# Substitutions in a minibinder against a Parcubacteria Nudix hydrolase domain

A site rich in loops and carboxylates poses a difficult chemical problem: its polar groups are well solvated, and a binder must compensate for the water it displaces. Here a 94-residue minibinder faced such a site on a Nudix hydrolase domain-containing protein from the Parcubacteria group. All structures and outcomes were computed predictions, not laboratory measurements.

Target sequence: MTEHKKSSAVVIFNDRGELALQLRAVHDDSFPSHWDFAAGGGIDEGEEEKQSAEREVHEELGVEVDAQFITRKHYTYQAWKPGVTRETDLWIYKVQHNGPFAPDLGEVEKIQFFGPEEIKKMMESGTKFHPEFVLTWNDGIVAKALE

Starting binder: GIDYGDPNLSPRRLKSLIRQLEYRLRKLEEAAAAPGGALGPADAADNAREQREVRQALQIARANLARVTAFVLAWMDERLRRAGIDPEEHRHQQ

In silico complex, binder last:
Amino acid sequence: MTEHKKSSAVVIFNDRGELALQLRAVHDDSFPSHWDFAAGGGIDEGEEEKQSAEREVHEELGVEVDAQFITRKHYTYQAWKPGVTRETDLWIYKVQHNGPFAPDLGEVEKIQFFGPEEIKKMMESGTKFHPEFVLTWNDGIVAKALE
Amino acid sequence: GIDYGDPNLSPRRLKSLIRQLEYRLRKLEEAAAAPGGALGPADAADNAREQREVRQALQIARANLARVTAFVLAWMDERLRRAGIDPEEHRHQQ
């Protein structure tokens, strides 16, 4: 079974070039306890993609931002639900913000800044990441956004 | 349909469903308020019925969101306490 989705994702950098990553809540029905973009989610009907990105940052992290568009990608991966393939159109944004954040603990277990080399080591050691983040990272999009 | 009262729906999913219902309600209200009274009697009755159904679904979804969110937060606090971490200090360090 294939589910189709339009989503926004937000990469947040501080002024030291570190990324904010969220740890998804343990009770999330999709990829619980996986590291993920700082914020993101499904784009609502009637909602513009940038509006979605900024809404997700506000809802999940409690801050107001002006998100800068990076790119749009189409990704396919296995959904958390067994037997479901997810096809996602992903609008990817960046934000510069040093924190602090006020994460919504019902959805976000914590938010933490990591350097890019630390993230690479986490992935190499088997730390769990949401597949959309992994795909975006492997496409070099995060590295390009740091430039 | 969606069972908006399903206790297995996550807070994240419920928030998305609530926004979808709110969007639908706005569109129904706009159609009912259109200049010139564009809806005929049968369509106006259908619109009013759907508005009631959407408002009922919103009530259920919002109650479920509050219930599921409270459960998740309580469970997180208990897990932190078992790890020796004060949940209030953890929230302040974010």
């Amino acid at each position: 079974m294939t589910e189709h989705k339009k989503s926004s994702a937000v990469v947040i950098f501080n002024d030291r070039g570190e990324l904010a990553l969220q740890l998804r809540a343990v009770h999330d029905d999709s990829f619980p306890s996986h590291w993920d973009f700082a914020a993101g989610g499904g784009i609502d009907e009637g909602e513009e993609e940038k509006q979605s990105a900024e809404r997700e940052v506000h809802e999940e992290l409690g801050v107001e931002v002006d998100a800068q568009f990076i790119t749009r990608k189409h990704y396919t991966y296995q959904a958390w639900k067994p037997g479901v393939t997810r096809e996602t159109d992903l609008w990817i944004y960046k934000v510069q913000h040093n924190g602090p954040f006020a994460p919504d603990l019902g959805e976000v277990e914590k938010i933490q800044f990591f350097g890019p080399e630390e993230i690479k080591k986490m992935m190499e050691s088997g730390t769990k990441f949401h597949p959309e983040f992994v795909l975006t990272w492997n496409d070099g999009i995060v590295a390009k956004a740091l430039e | 349909g969606i069972d908006y009262g399903d206790p297995n729906l996550s807070p994240r999913r419920l928030k998305s469903l609530i926004r979808q219902l709110e969007y639908r309600l706005r569109k129904l209200e706009e159609a009912a308020a259109a200049p010139g009274g564009a809806l005929g009697p049968a369509d106006a009755a259908d619109n009013a019925r759907e508005q009631r159904e959407v408002r009922q679904a919103l009530q259920i979804a919002r109650a479920n969101l509050a219930r599921v969110t409270a459960f998740v937060l309580a469970w997180m606090d208990e897990r932190l306490r078992r790890a020796g971490i004060d949940p209030e200090e953890h929230r302040h360090q974010q």

Each step made substitutions in the best binder so far, called the parent, and was compared with it.

## 1. R19->E + R91->S

R19->E + R91->S gave a far poorer predicted binder than the parent, which was retained. In helix 1, R19 had formed salt bridges with target D44, E56 and E59, despite the nearby target R55. In helix 3, R91 had rested against target L105. The variant could not be placed reliably. Repulsion between the new glutamate and the acidic cluster was a plausible cause, although neither substitution was tested alone.

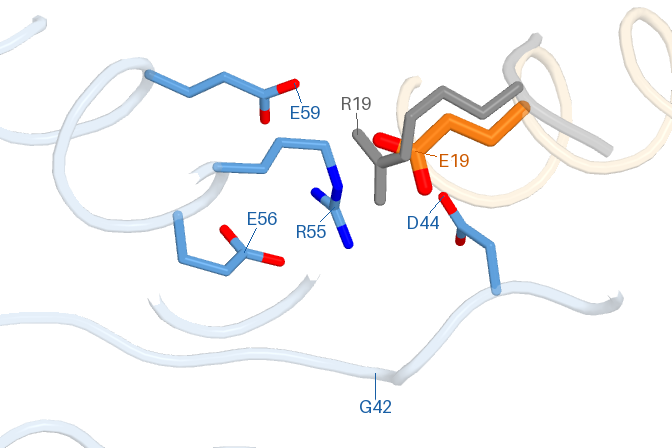
R19->E overlaid on the parent's pose, with the old side chain gray, the new one orange, and target residues including D44, R55, E56 and E59 blue. These views use one predicted model apiece and draw its polar contacts as dashes; the description keeps to bonds found in a majority of the models.

## 2. Y23->R + L73->I

With Y23->R + L73->I, affinity was predicted to hold steady, and the parent stayed. Y23 in helix 1 had lain against target E45 and G46; arginine kept the E45 contact and hydrogen-bonded to its backbone. In helix 2, isoleucine met target L105 as leucine had. The new bond may have offset the lost ring packing.

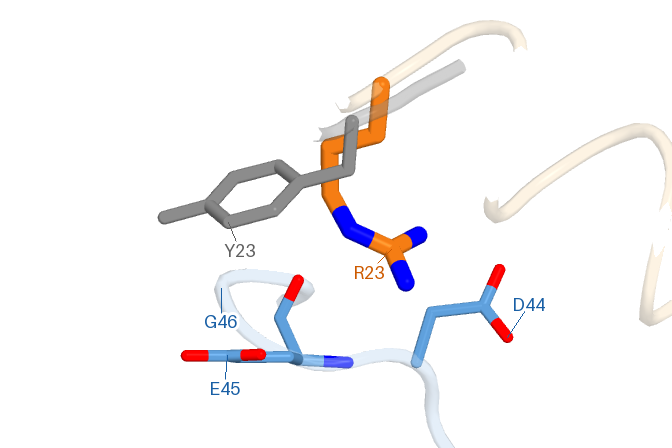
Y23->R beside target D44, E45 and G46.

## 3. S10->D + R79->M

The prediction for S10->D + R79->M was much worse binding, and both were discarded. The binder's loop residue S10 had touched target D28 and hydrogen-bonded to target D29, while R79 in helix 2 had paired with target E109. No dependable binding geometry emerged. Aspartate among carboxylates and methionine in place of a salt bridge could each have contributed.

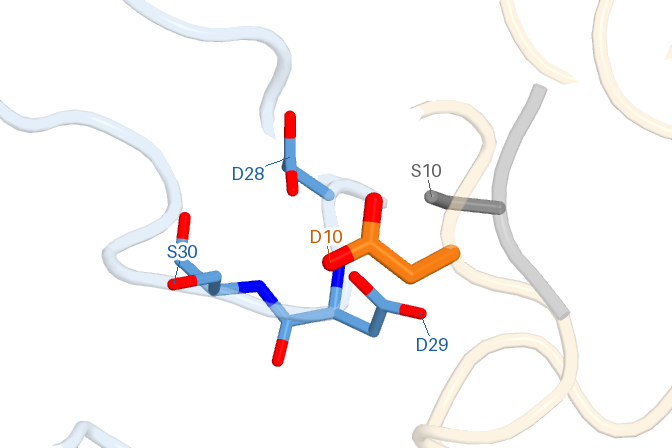
S10->D overlaid on the parent's pose near target D28, D29 and S30.

## 4. R13->Q

R13->Q made a poorer predicted binder and was not kept. R13 in helix 1 had only grazed target D29, whereas glutamine hydrogen-bonded to it. However, binder S10 lost its own bond to that aspartate, and binder R12 lost one to the backbone of target E107. The new bond apparently came at its neighbours' expense in this parent.

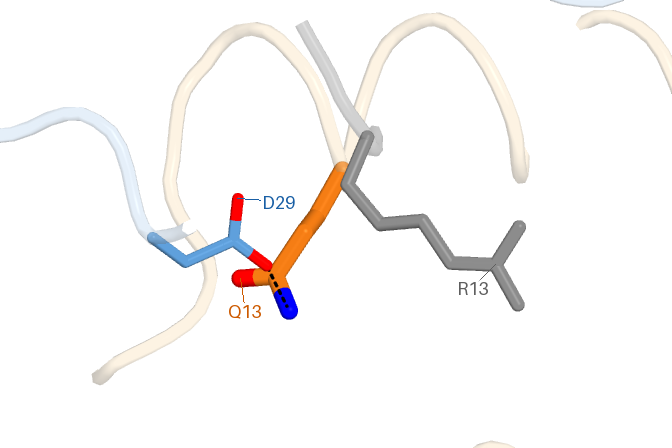
R13->Q beside target D29.

## 5. Y23->K + R91->M

When the binder carried Y23->K + R91->M, predicted affinity fell, so the parent stood. Lysine hydrogen-bonded to the backbone of target E45 but lacked tyrosine's packing against E45 and G46. Methionine preserved the contact with target L105. Lost packing, which arginine had partly retained in step 2, may have mattered, but so may the charge removed at binder position 91.

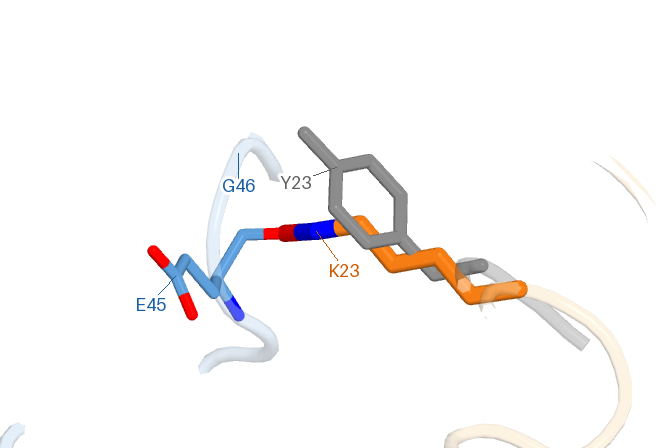
Y23->K beside target E45 and G46.

## 6. E29->Q + W75->D + M76->H

For E29->Q + W75->D + M76->H, the forecast was better binding, and this became the parent. In helix 2, W75 had leaned on target V26 and H27; aspartate kept the H27 contact and added a hydrogen bond to it. M76 had simply touched target E109, whereas histidine hydrogen-bonded to it and reached target L105. Binder F71 also gained contact with target H27, while binder Q94 lost contact with target K110.

Binder position 29 made no consistent contact before or after. Polar partners for the target's histidine and glutamate were therefore the likelier explanation, though no substitution was isolated.

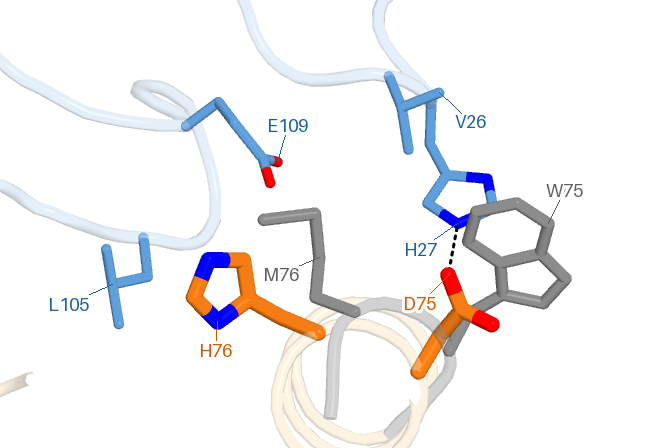
W75->D + M76->H among target V26, H27, L105 and E109.

## 7. R13->Q + K15->R

R13->Q + K15->R yielded a poorer binder in the model and was dropped. At position 15 in helix 1, arginine reproduced lysine's salt bridges with target D104 and E107. Binder Q13 again hydrogen-bonded to target D29, while binder S10 lost its backbone bond to that residue and its packing against target D28. Binder R12 lost its bond to target Q22. The disturbance resembled step 4, although the bulkier R15 could have shared responsibility.

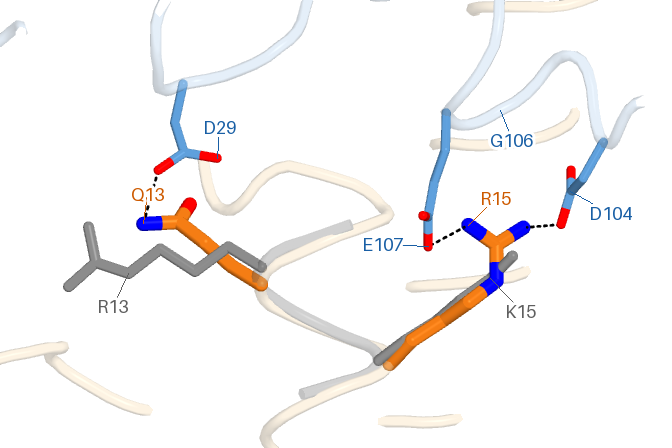
R13->Q + K15->R near target D29, D104, G106 and E107.

## 8. P11->L + R12->N + Q94->L

With P11->L + R12->N + Q94->L, computed affinity fell sharply, and none was kept. R12 in helix 1 had bridged target D28, E60 and E107 and hydrogen-bonded to target Q22. The short, neutral asparagine scarcely reached D28 and E107, and binder S10 lost contacts too. Binder L11 retained proline's contact with target G106, while the terminal residue 94 shifted from target P103 to L105. Removing the guanidinium from this acidic cluster was the most plausible cause, though it was not tested separately.

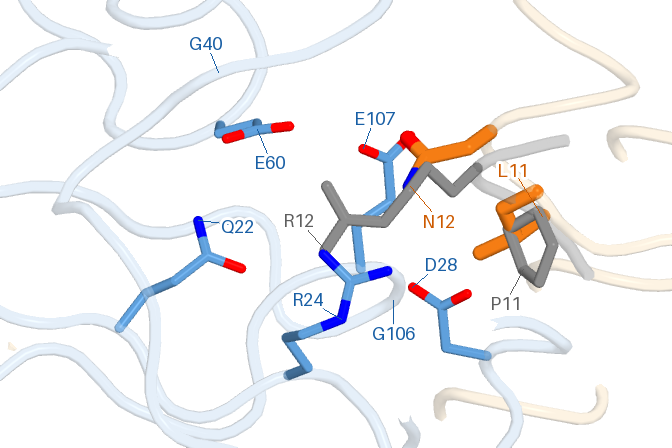
P11->L + R12->N with target residues including Q22, D28, E60, G106 and E107.

## 9. D75->N

The prediction for D75->N was worse binding, so aspartate stayed. It had hydrogen-bonded to target H27, which asparagine only brushed. Binder F71 also lost that histidine, and binder S10 loosened from target D29, despite new bonds from binder H76 and Q94 to the target backbone. Since the two side chains are similar in size, the carboxylate itself appeared to suit H27.

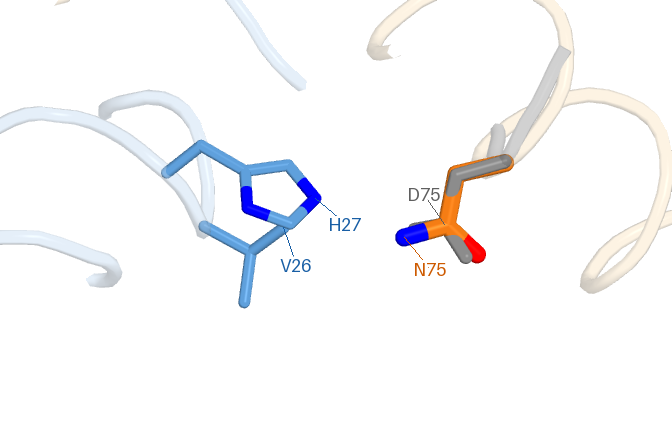
D75->N beside target V26 and H27.

## 10. D43->S + R49->Q + H92->R

D43->S + R49->Q + H92->R was predicted to bind on par with the parent and was not adopted. Binder positions 43 and 49 in helix 2 and 92 in helix 3 had no lasting target contact in either design, which probably explained their tolerance.

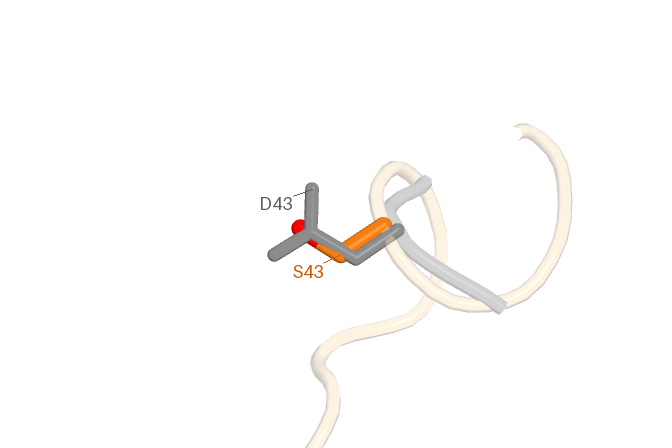
D43->S, with no target residue close enough to be drawn.

## 11. P11->V + H90->F

Once the binder carried P11->V + H90->F, modelled affinity rose, and both went forward. In helix 1, valine extended proline's contact with target G106 to E107. In helix 3, H90 had not engaged the target consistently, but phenylalanine settled against target L105 and K110. Binder H76 and Q94 gained bonds to the backbones of target E109 and I111, respectively. Together these gains seemingly outweighed the loss of binder S10's backbone bond to target D29 and binder R19's bridge to target E56.

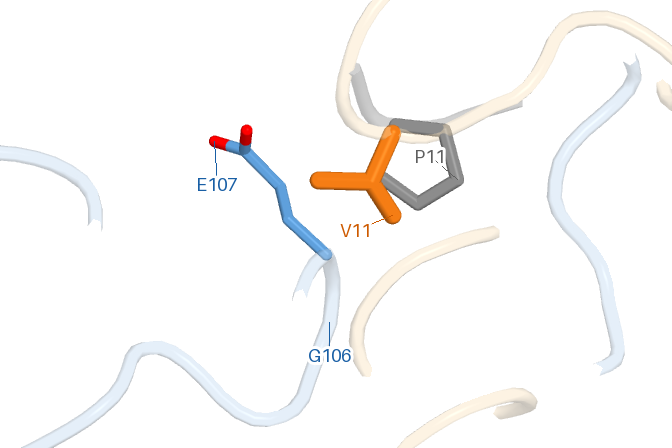
P11->V beside target G106 and E107.

## 12. L73->I

For L73->I, the forecast was no change in binding, and leucine remained. Both isomers sat against target L105, suggesting that either branching pattern served. Binder H76 gained a hydrogen bond while binder S10 and R12 lost some contacts, with no evident net effect.

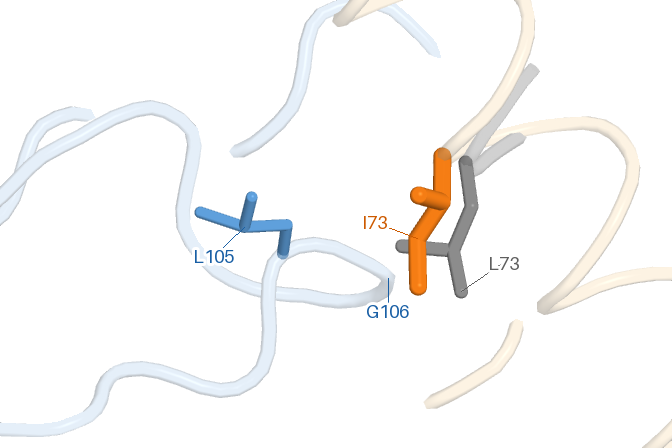
L73->I beside target L105 and G106.

## 13. R13->Q

R13->Q gave a better predicted binder than this parent and was carried forward. Here binder R13 had formed a salt bridge with target D29; glutamine lay against that aspartate without a hydrogen bond. Unlike in steps 4 and 7, binder S10 and R12 lost nothing. The neighbouring V11 may have changed how glutamine fitted, but the contacts did not explain why giving up a salt bridge helped.

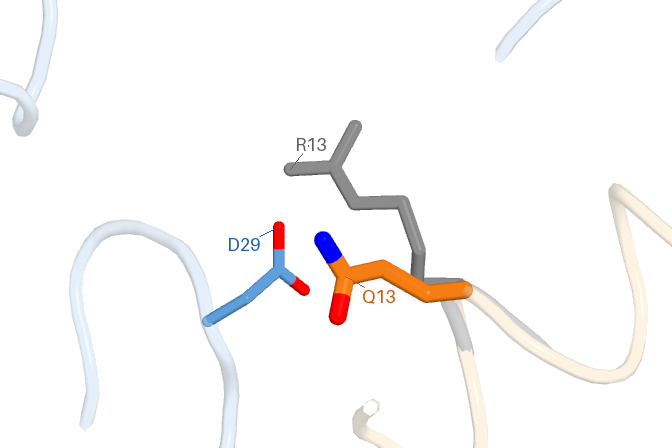
R13->Q next to target D29.

## 14. F90->E

With F90->E, expected affinity fell, so phenylalanine was retained. Glutamate gave up the ring's packing against target L105 and K110 and found no stable partner, even in that lysine. Binder H76 and Q94 lost the backbone bonds gained in step 11, suggesting that the ring also steadied nearby contacts.

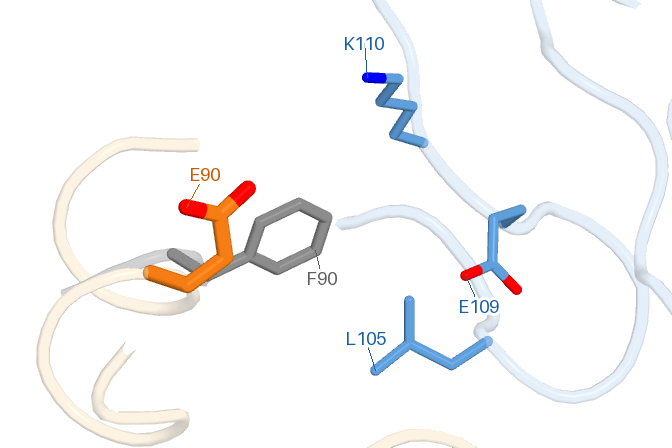
F90->E near target L105, E109 and K110.

## 15. Q13->N + R79->Q

The prediction for Q13->N + R79->Q was far worse binding, and the pair was rejected. Binder R79 had lain against target V26 and bridged to target E109; glutamine did neither, and binder F90 lost contact with target L105. Binder N13 hydrogen-bonded to target D29, as glutamine had in steps 4 and 7. Both replacements of R79 thus accompanied large losses, implicating its salt bridge, although each came with a second substitution.

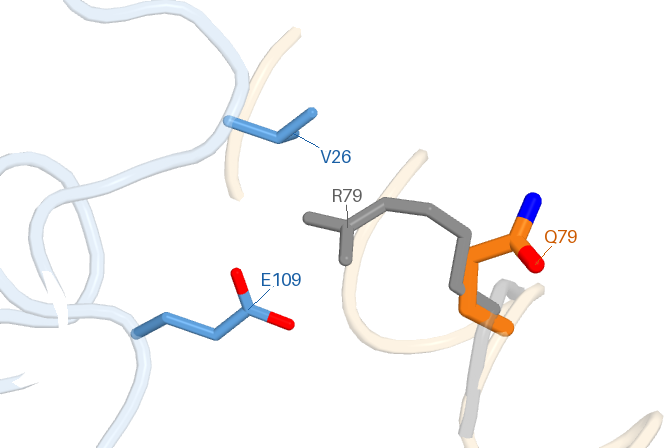
R79->Q near target V26 and E109.

## 16. Q13->F + H76->R

Q13->F + H76->R produced a poorer predicted binder, leaving the parent in place. Phenylalanine made only glancing contact with target D29, against which glutamine had packed. Arginine kept histidine's contacts and added a salt bridge to target E109, and binder R19 regained target E56. However, binder F90 lost target L105 and K110, and binder Q94 lost its backbone bond to target F101. The longer arginine may have disturbed helix 3, though F13 could also have contributed.

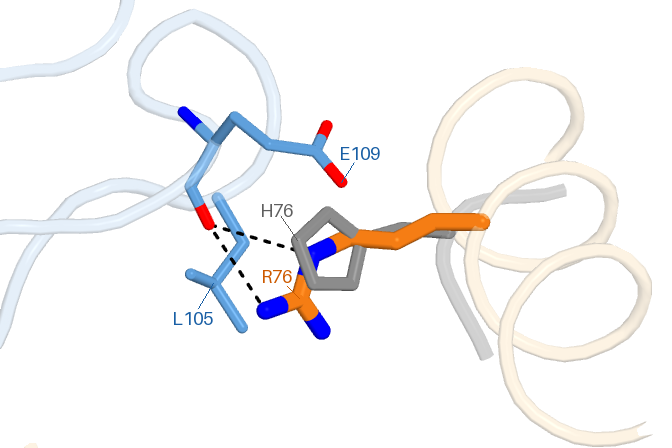
H76->R beside target L105 and E109.

## The resulting design and the target's preferences

The best design came from step 13 and was predicted to bind far better than the start. It carried P11->V + R13->Q + E29->Q + W75->D + M76->H + H90->F.

Final binder: GIDYGDPNLSVRQLKSLIRQLEYRLRKLQEAAAAPGGALGPADAADNAREQREVRQALQIARANLARVTAFVLADHDERLRRAGIDPEEFRHQQ

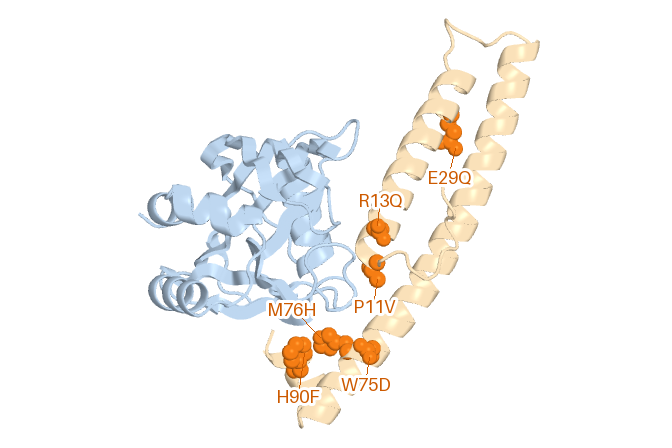
The final complex, with the target pale blue, the binder pale orange, and side chains that differ from the start as orange spheres.

The predictions favored long cationic side chains facing the target's carboxylates: binder R12 at D28, E60 and E107, binder K15 at D104 and E107, binder R19 at D44 and E59, and binder R79 at E109. They also favored compact polar partners, with binder S10, D75 and H76 meeting target D29, H27 and E109, respectively. Nonpolar binder residues V11, V72, L73 and F90 covered the target loop around L105 and G106, while the binder's Y23 and F71 rings lay against target G46 and H27. Glutamine at binder position 13 helped only in the parent carrying V11 and F90.

The predictions disfavored glutamate at binder position 90 and asparagine at 75. Combined substitutions also argued against acids at 10 or 19 and neutral residues at 12 or 79. An added hydrogen bond or salt bridge was no assurance of better predicted binding when neighbouring contacts were lost.